# Side-chain swaps in a minibinder against a DUF4176 protein

A tryptophan on a β-strand was the landmark of this site on the DUF4176 domain-containing protein from Enterobacterales. Around it lay a largely hydrophobic surface with a few acidic residues, which an 86-residue minibinder covered with its strands, helices and loops. All structures and binding outcomes here were computed, and none was measured.

Target sequence: MRIKEKDGALIDVYAVYWINGKLYFYGLIKDYGLSAFDVDEVKVVDSSMSGEFIFFEDGVFFKPLIAEGLLDDLIEEDLESYRRFIEILKEKEKEKEKEKIDPDFY

Starting binder: EIRIPANDRGELSKYGLYVLRDPDTGKQVLAAYDKKTGKWYRIPFDGKEHVLTLLSERKQAVFLAQARAIAERRANDPEFRRLYPQ

A model of the two together, with the target as the first chain:
Amino acid sequence: MRIKEKDGALIDVYAVYWINGKLYFYGLIKDYGLSAFDVDEVKVVDSSMSGEFIFFEDGVFFKPLIAEGLLDDLIEEDLESYRRFIEILKEKEKEKEKEKIDPDFY
Amino acid sequence: EIRIPANDRGELSKYGLYVLRDPDTGKQVLAAYDKKTGKWYRIPFDGKEHVLTLLSERKQAVFLAQARAIAERRANDPEFRRLYPQ
């Protein structure tokens, strides 16, 4: 999933969630972590869900964010958690090149 | 077709929300289950408005079966329940 800011910057999105009735995206910022983007301030340029997503609490999350407990640490810009997340993304990219999405996901 | 502002979470609470797999594409989609009618919709996250699209009768049965499988596995598998609490 990908959004575009007003300045034309493209941001990869790994979560969609509601806070106080407003919709936000968690977008990956290179070398920092996850940042919140207001649906009213961005354009969705790719609405497809790539990889394994789950509905967890009041949002749609890329599964490793929840399964490995990375979400809060990435929001707080923890560098070790950022590096772990990048490793996961690289591993998932390699798996897609070799194998299709697991049909037993549900 | 039903139109709900993206920032109107209260109106969307009339639906059960699920991440399910479209049988024609093999891709994940956000699905909405209308609790009153028992009908399934697809929700794209494509902007400031959710345009809920009614699924075909064939997909109604497929999506219902996936949701029931999730509920059954959640009841029987504690590790699954941690990631799929509802």
């Amino acid at each position: 999933m990908r959004i575009k800011e007003k300045d034309g910057a493209l941001i990869d999105v790994y979560a969609v969630y509601w806070i106080n009735g407003k919709l936000y995206f968690y977008g990956l910022i290179k070398d920092y972590g996850l940042s919140a983007f207001d649906v009213d301030e961005v354009k969705v340029v790719d609405s497809s869900m790539s990889g394994e997503f789950i509905f967890f609490e009041d949002g749609v999350f890329f599964k490793p964010l929840i399964a490995e407990g990375l979400l809060d640490d990435l929001i707080e810009e923890d560098l070790e958690s950022y590096r772990r997340f990048i490793e996961i993304l690289k591993e998932k990219e390699k798996e897609k090149e070799k194998e299709k999405i697991d049909p037993d996901f549900y | 077709e039903i139109r709900i502002p993206a920032n109107d979470r209260g109106e969307l609470s009339k639906y059960g929300l699920y991440v399910l797999r479209d049988p024609d594409t093999g891709k994940q989609v956000l699905a909405a289950y209308d609790k009153k009618t028992g009908k399934w919709y697809r929700i794209p996250f494509d902007g400031k408005e959710h345009v809920l699209t009614l699924l075909s009768e064939r997909k109604q049965a497929v999506f219902l079966a996936q949701a029931r499988a999730i509920a059954e596995r959640r009841a029987n598998d504690p590790e699954f329940r941690r990631l799929y609490p509802q």

In the starting model, that tryptophan, target Trp18, met binder Ala6, Arg9, Leu12 and Phe45. Binder Asn7 hydrogen-bonded to target Asp40, and binder Arg9 formed a salt bridge with target Asp58. Binder Leu17, Val19, Gln28, Tyr84 and Pro85 lined the target strand from Phe53 to Phe56, while binder Leu83 rested on target Ile66 and Ala67. Each design was made from, and compared with, the best so far, called the incumbent.

## 1. Phe45Ile/Asp46Ile/His50Phe

With Phe45Ile/Asp46Ile/His50Phe, the design was more likely to bind than the start, by the model, and became the incumbent. Binder His50, on a strand, had only grazed target Trp18 and Leu23, whereas phenylalanine settled against both. In the preceding binder loop, Phe45 had contacted target Met1, Val16, Trp18 and Val60, and the smaller isoleucine met target Phe25 instead. Binder Asp46 had brushed target Val44 and Ser47, but Ile46 found no lasting partner. A nonpolar ring at position 50 plausibly suited the hydrophobic patch, although this comparison could not assign credit to any one swap.

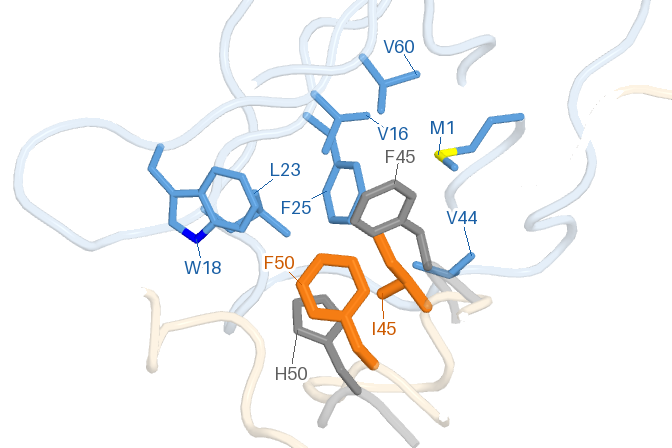
Phe45Ile and His50Phe, with old side chains in gray, new ones in orange, and target residues including Trp18, Leu23 and Phe25 in blue. In every panel, a dashed line is a polar contact in that particular model; the description keeps to bonds found in a majority of the models.

## 2. Tyr84Trp

Tyr84Trp made binding less likely in the model. This binder loop position kept its contact with target Ile54, and the larger ring also reached target Lys63. Elsewhere, binder Arg9 picked up target Gly21, but binder Val19 lost target Ile54. The indole may have disturbed the fit around Ile54 by more than its extra reach was worth.

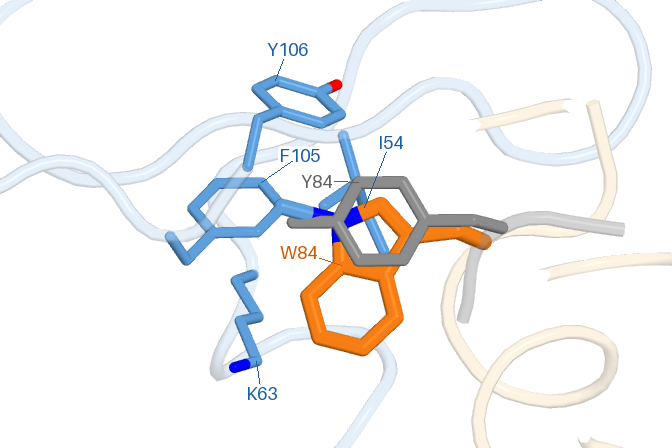
Tyr84Trp with target Ile54, Lys63, Phe105 and Tyr106.

## 3. Leu12Arg/Leu20Ala/Arg82Lys

The model rated Leu12Arg/Leu20Ala/Arg82Lys far less likely to bind and could not place it reliably. In the incumbent, binder Leu12 in the first helix had leaned on target Trp18, and binder Leu20 in a strand on target Tyr106. Binder Arg82 in the last helix had only skimmed target Phe56, Ile66 and Ala67. Making one leucine charged and shortening the other probably removed useful hydrophobic surface, but the swaps were not tested separately.

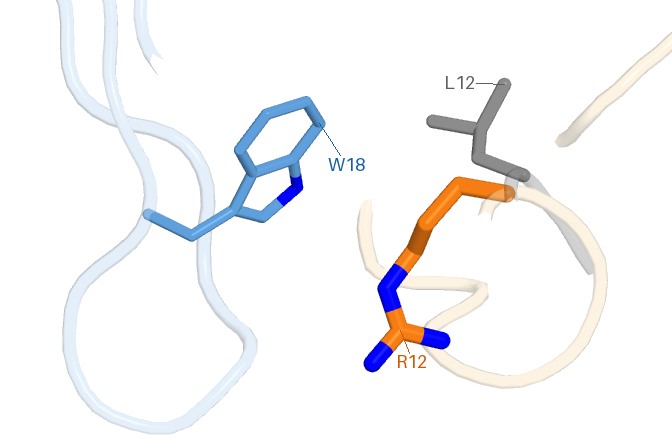
Leu12Arg beside target Trp18, with the variant laid onto the earlier design's pose.

## 4. Phe50Tyr

Phe50Tyr left the design far less likely to bind, by the model. Binder Phe50 had lain against target Trp18 and Leu23, while the tyrosine variant had no dependable docking. Since the only addition was a hydroxyl, a reasonable inference was that this nonpolar patch offered it too little room or no hydrogen-bond partner.

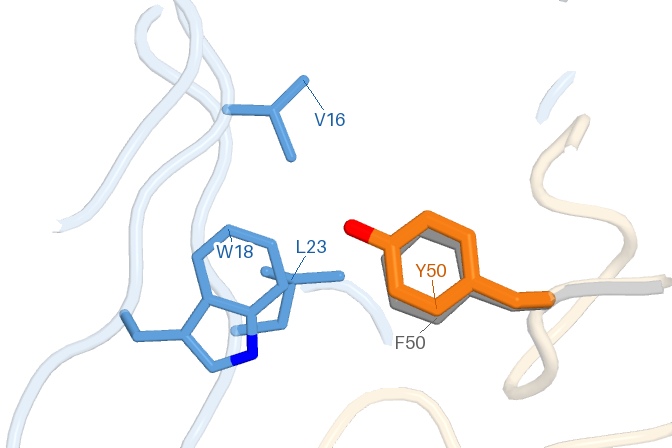
Phe50Tyr with target Val16, Trp18 and Leu23.

## 5. Arg9His

Predicted binding became less likely with Arg9His. From the binder's first helix, arginine had both lain along target Trp18 and paired with target Asp58. Histidine instead met target Ile54, with the binder in a different orientation. Being shorter and mostly uncharged, it probably could not replace the salt bridge.

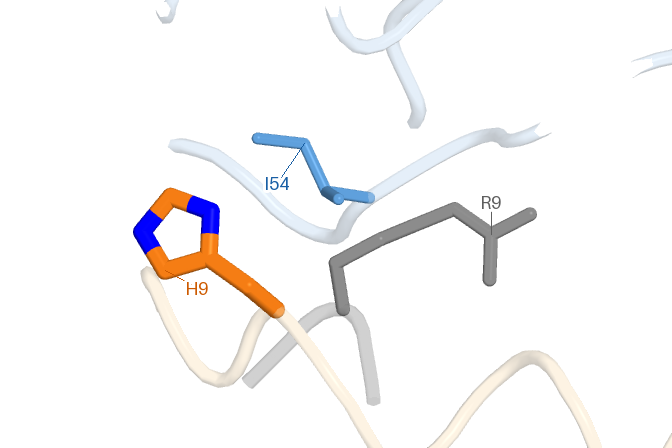
Arg9His near target Ile54, with the old binder laid onto the new pose.

## 6. Lys48Met

The Lys48Met design was less likely to bind, according to the model. Lysine in this binder loop had rested against target Asp40. Methionine made no consistent contact, and the binder docked differently. Although no salt bridge had been assigned here, a positive charge near the aspartate may have helped orient the binder.

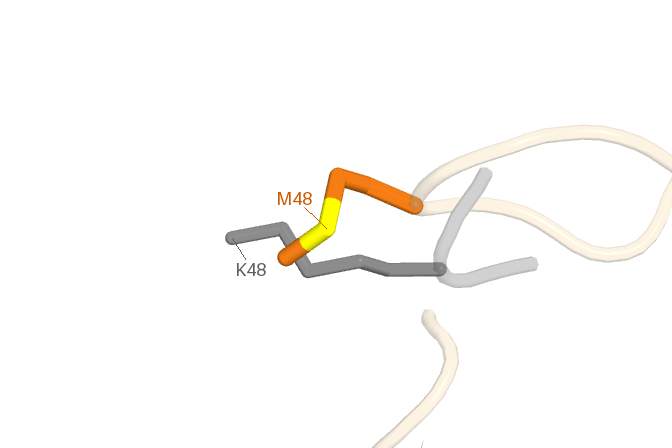
Lys48Met, with the old binder laid onto the new pose and no target residue close enough to draw.

## 7. Ile45Val/Phe50Tyr/Ile70Val

Ile45Val/Phe50Tyr/Ile70Val came out far less likely to bind in the model, which gave no trustworthy complex. Previously, binder Ile45 had contacted target Phe25, binder Phe50 target Trp18 and Leu23, and binder Ile70, in the second helix, target Tyr106. Phe50Tyr had been enough to cause such a loss in design 4. Trimming the isoleucines did not rescue it, and their own effects remained unknown.

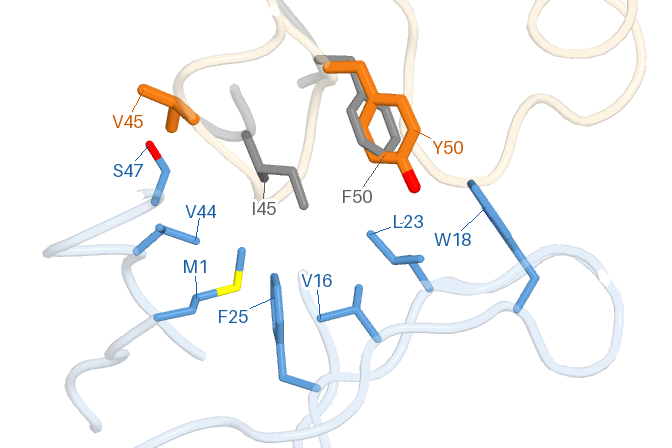
Ile45Val and Phe50Tyr among target residues including Trp18, Leu23 and Phe25, with the variant laid onto the earlier design's pose.

## 8. Leu83Tyr

By the model, Leu83Tyr was less likely to bind. Leucine in the binder's last helix had fitted against Ile66 and Ala67 on a target helix, and tyrosine kept Ala67 but traded Ile66 for target Ile54. Binder Leu30 gained target Phe55, and binder Ile45 gained a backbone hydrogen bond to target Ser47. However, binder Val19 lost target Met49 and Ile54, and binder Gln28 lost its packing against target Phe53. The bulky ring seemed to rearrange the interface at a net cost.

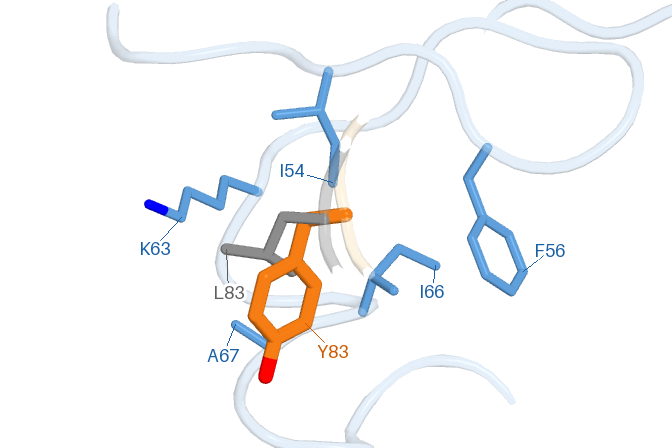
Leu83Tyr with target Ile54, Phe56, Lys63, Ile66 and Ala67.

## 9. Ile46Asp

Ile46Asp made the design far more likely to bind, by the model, and it became the incumbent. The swap restored the starting residue while retaining Ile45 and Phe50. Isoleucine had lacked a stable partner, and aspartate only brushed target Val44 and Ser47, so direct contact explained little.

Elsewhere, binder Leu30 gained target Phe55, binder Ile45 gained target Met1, and binder Arg82 hydrogen-bonded to the backbone of target Ala67, while binder Val19 lost target Met49. Aspartate may have suited the loop's shape or its exposure to water. The result also implied that design 1 had advanced despite Asp46Ile.

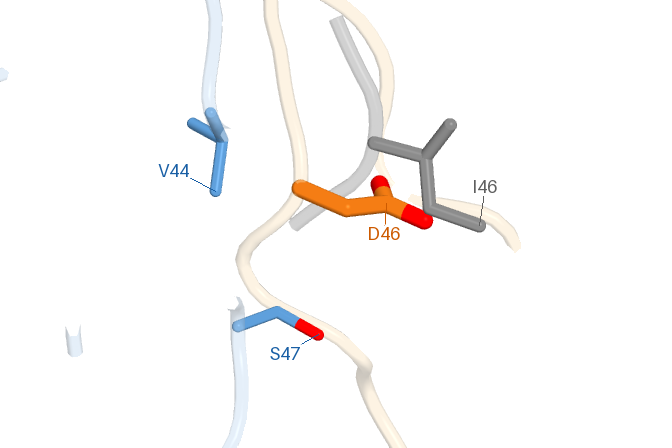
Ile46Asp with target Val44 and Ser47.

## 10. Asn7Met/Arg9Tyr/Pro44Ala

Against the new incumbent, Asn7Met/Arg9Tyr/Pro44Ala was predicted to be far less likely to bind, and its placement was uncertain. Binder Asn7, in a loop, had touched target Lys22 and hydrogen-bonded to target Asp40 and the backbone of target Leu23. Methionine lacked the amide for such bonds, and tyrosine lacked the charge that had paired binder Arg9 with target Asp58. Binder Pro44 had made no regular contact. Any of the swaps could have contributed.

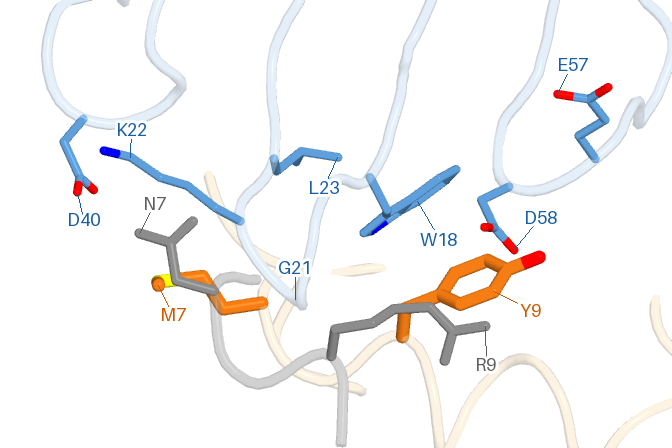
Asn7Met and Arg9Tyr with target residues including Trp18, Lys22, Leu23, Asp40 and Asp58.

## 11. Arg9Lys/Gln28Phe/Tyr84Asn

Binding was far less likely for Arg9Lys/Gln28Phe/Tyr84Asn, in the model's estimate, and the binder took up another position. Binder residue 9 exchanged target Trp18 and Asp58 for a faint touch on Ile54. Binder Gln28, on a strand, had contacted target Met49 and Phe53 and hydrogen-bonded to the latter's backbone, whereas phenylalanine lay on target Val39 and Val44. Binder residue 84 left target Ile54 and only skimmed target Leu89, Lys90 and Glu93. The combined changes probably removed interactions that had kept the surfaces aligned.

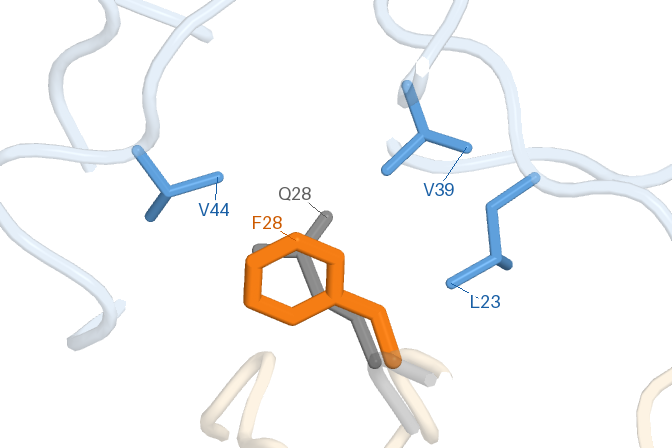
Gln28Phe with target Leu23, Val39 and Val44, the old binder laid onto the new pose.

## 12. Pro44Ile

The model judged Pro44Ile far less likely to bind. Proline in this binder loop had no persistent partner, and isoleucine scarcely reached target Ser47. Farther away, binder Asn7 lost its hydrogen bond to target Asp40, binder Val19 lost target Val60, and target Met49 passed from binder Gln28 to binder Leu30. Proline's restricted backbone may have maintained a shape on which other contacts depended.

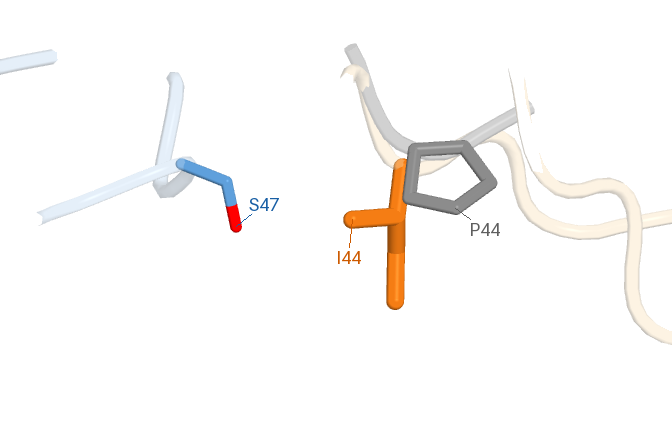
Pro44Ile beside target Ser47.

## 13. Asn7His

Asn7His gave a design that was less likely to bind, by the model. The binder's asparagine had engaged target Lys22, Leu23 and Asp40, but histidine merely grazed target Gly21. Although histidine can form hydrogen bonds, its ring apparently could not reproduce the geometry of the small amide.

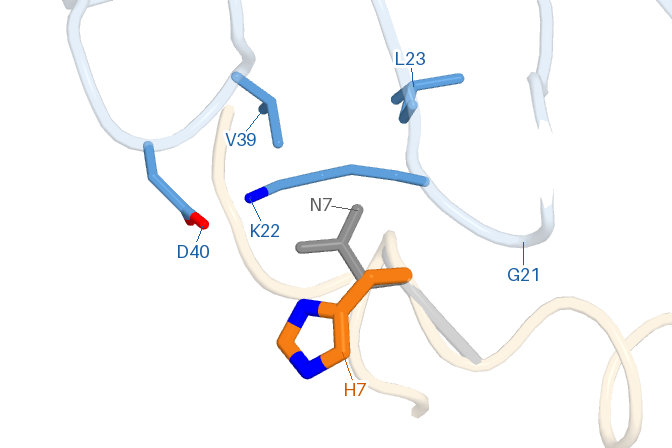
Asn7His with target Gly21, Lys22, Leu23, Val39 and Asp40.

## 14. Arg9Gly

With Arg9Gly, modelled binding was far less likely, and no reliable arrangement emerged. Glycine left the binder without the side chain that had covered target Trp18 and reached target Asp58. It may also have loosened the first helix, which would fit a larger penalty than histidine incurred.

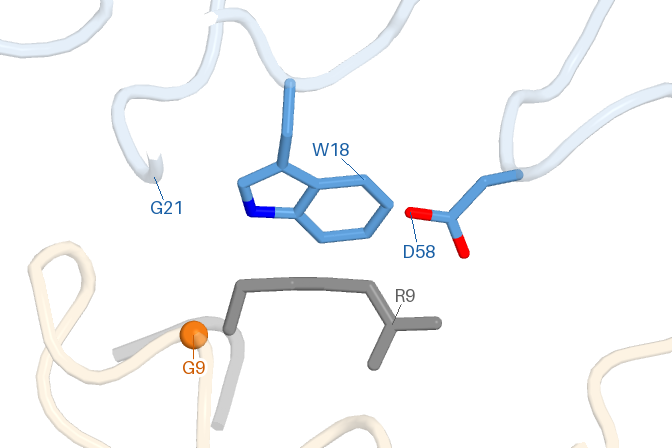
Arg9Gly with target Trp18, Gly21 and Asp58, the variant laid onto the earlier design's pose.

## 15. Phe50Met

Phe50Met was less likely to bind than the incumbent, as the model ranked it. Methionine kept target Trp18 but lost target Leu23. The binder shifted, its Leu30 gaining target Val60 and its Ile45 losing target Met1. A flexible nonpolar chain seemed better tolerated than tyrosine, yet covered the patch less fully than phenylalanine.

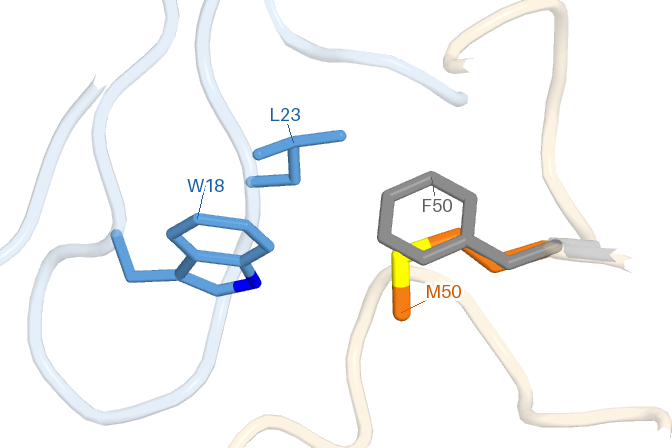
Phe50Met with target Trp18 and Leu23.

## 16. Asn7Asp

The Asn7Asp swap made binding far less likely in the model. The binder adopted a different orientation, in which aspartate held none of asparagine's contacts with target Lys22, Leu23 and Asp40. Despite its similar size, aspartate had no side-chain hydrogen-bond donor, and its charge was probably repelled by target Asp40.

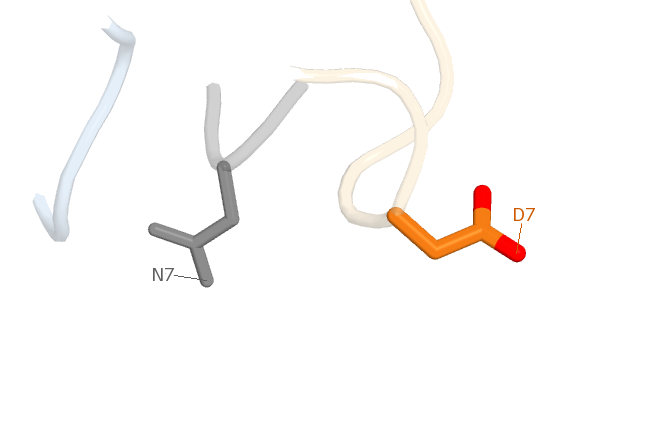
Asn7Asp, with the old binder laid onto the new pose and no target residue near enough to draw.

## The final incumbent

Design 9 was the best overall, with a confidently predicted interface. It differed from the start only by Phe45Ile/His50Phe, and together those swaps made it far more likely to bind, by the model.

Final binder: EIRIPANDRGELSKYGLYVLRDPDTGKQVLAAYDKKTGKWYRIPIDGKEFVLTLLSERKQAVFLAQARAIAERRANDPEFRRLYPQ

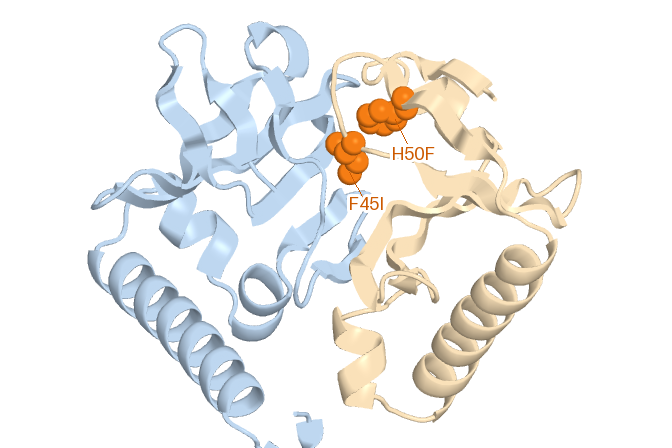
The whole final complex, with the target in pale blue, the binder in pale orange and side chains that differ from the start as orange spheres.

## What the target wanted

The predictions favored nonpolar cover around target Trp18 and Leu23, best supplied at binder position 50 by phenylalanine, with binder Leu12 also on the tryptophan and Ile45 on target Met1 and Phe25. They also favored specific polar partners: a small neutral amide at binder position 7 for target Asp40 and the Leu23 backbone, arginine at 9 for target Trp18 and Asp58, and lysine at 48 near target Asp40.

Along the target's Phe53 to Phe56 strand, the preferred binder kept hydrophobic Leu17, Val19 and Leu30 and hydrogen-bonding Gln28, though none was tested alone. Binder Leu83 and Tyr84 fared better than bulkier replacements, and Pro44 and Asp46 better than isoleucine despite little direct contact. Above all, the predictions argued against a ring hydroxyl at binder position 50, a negative charge at 7, removal of the side chain at 9, and isoleucine at loop positions 44 and 46.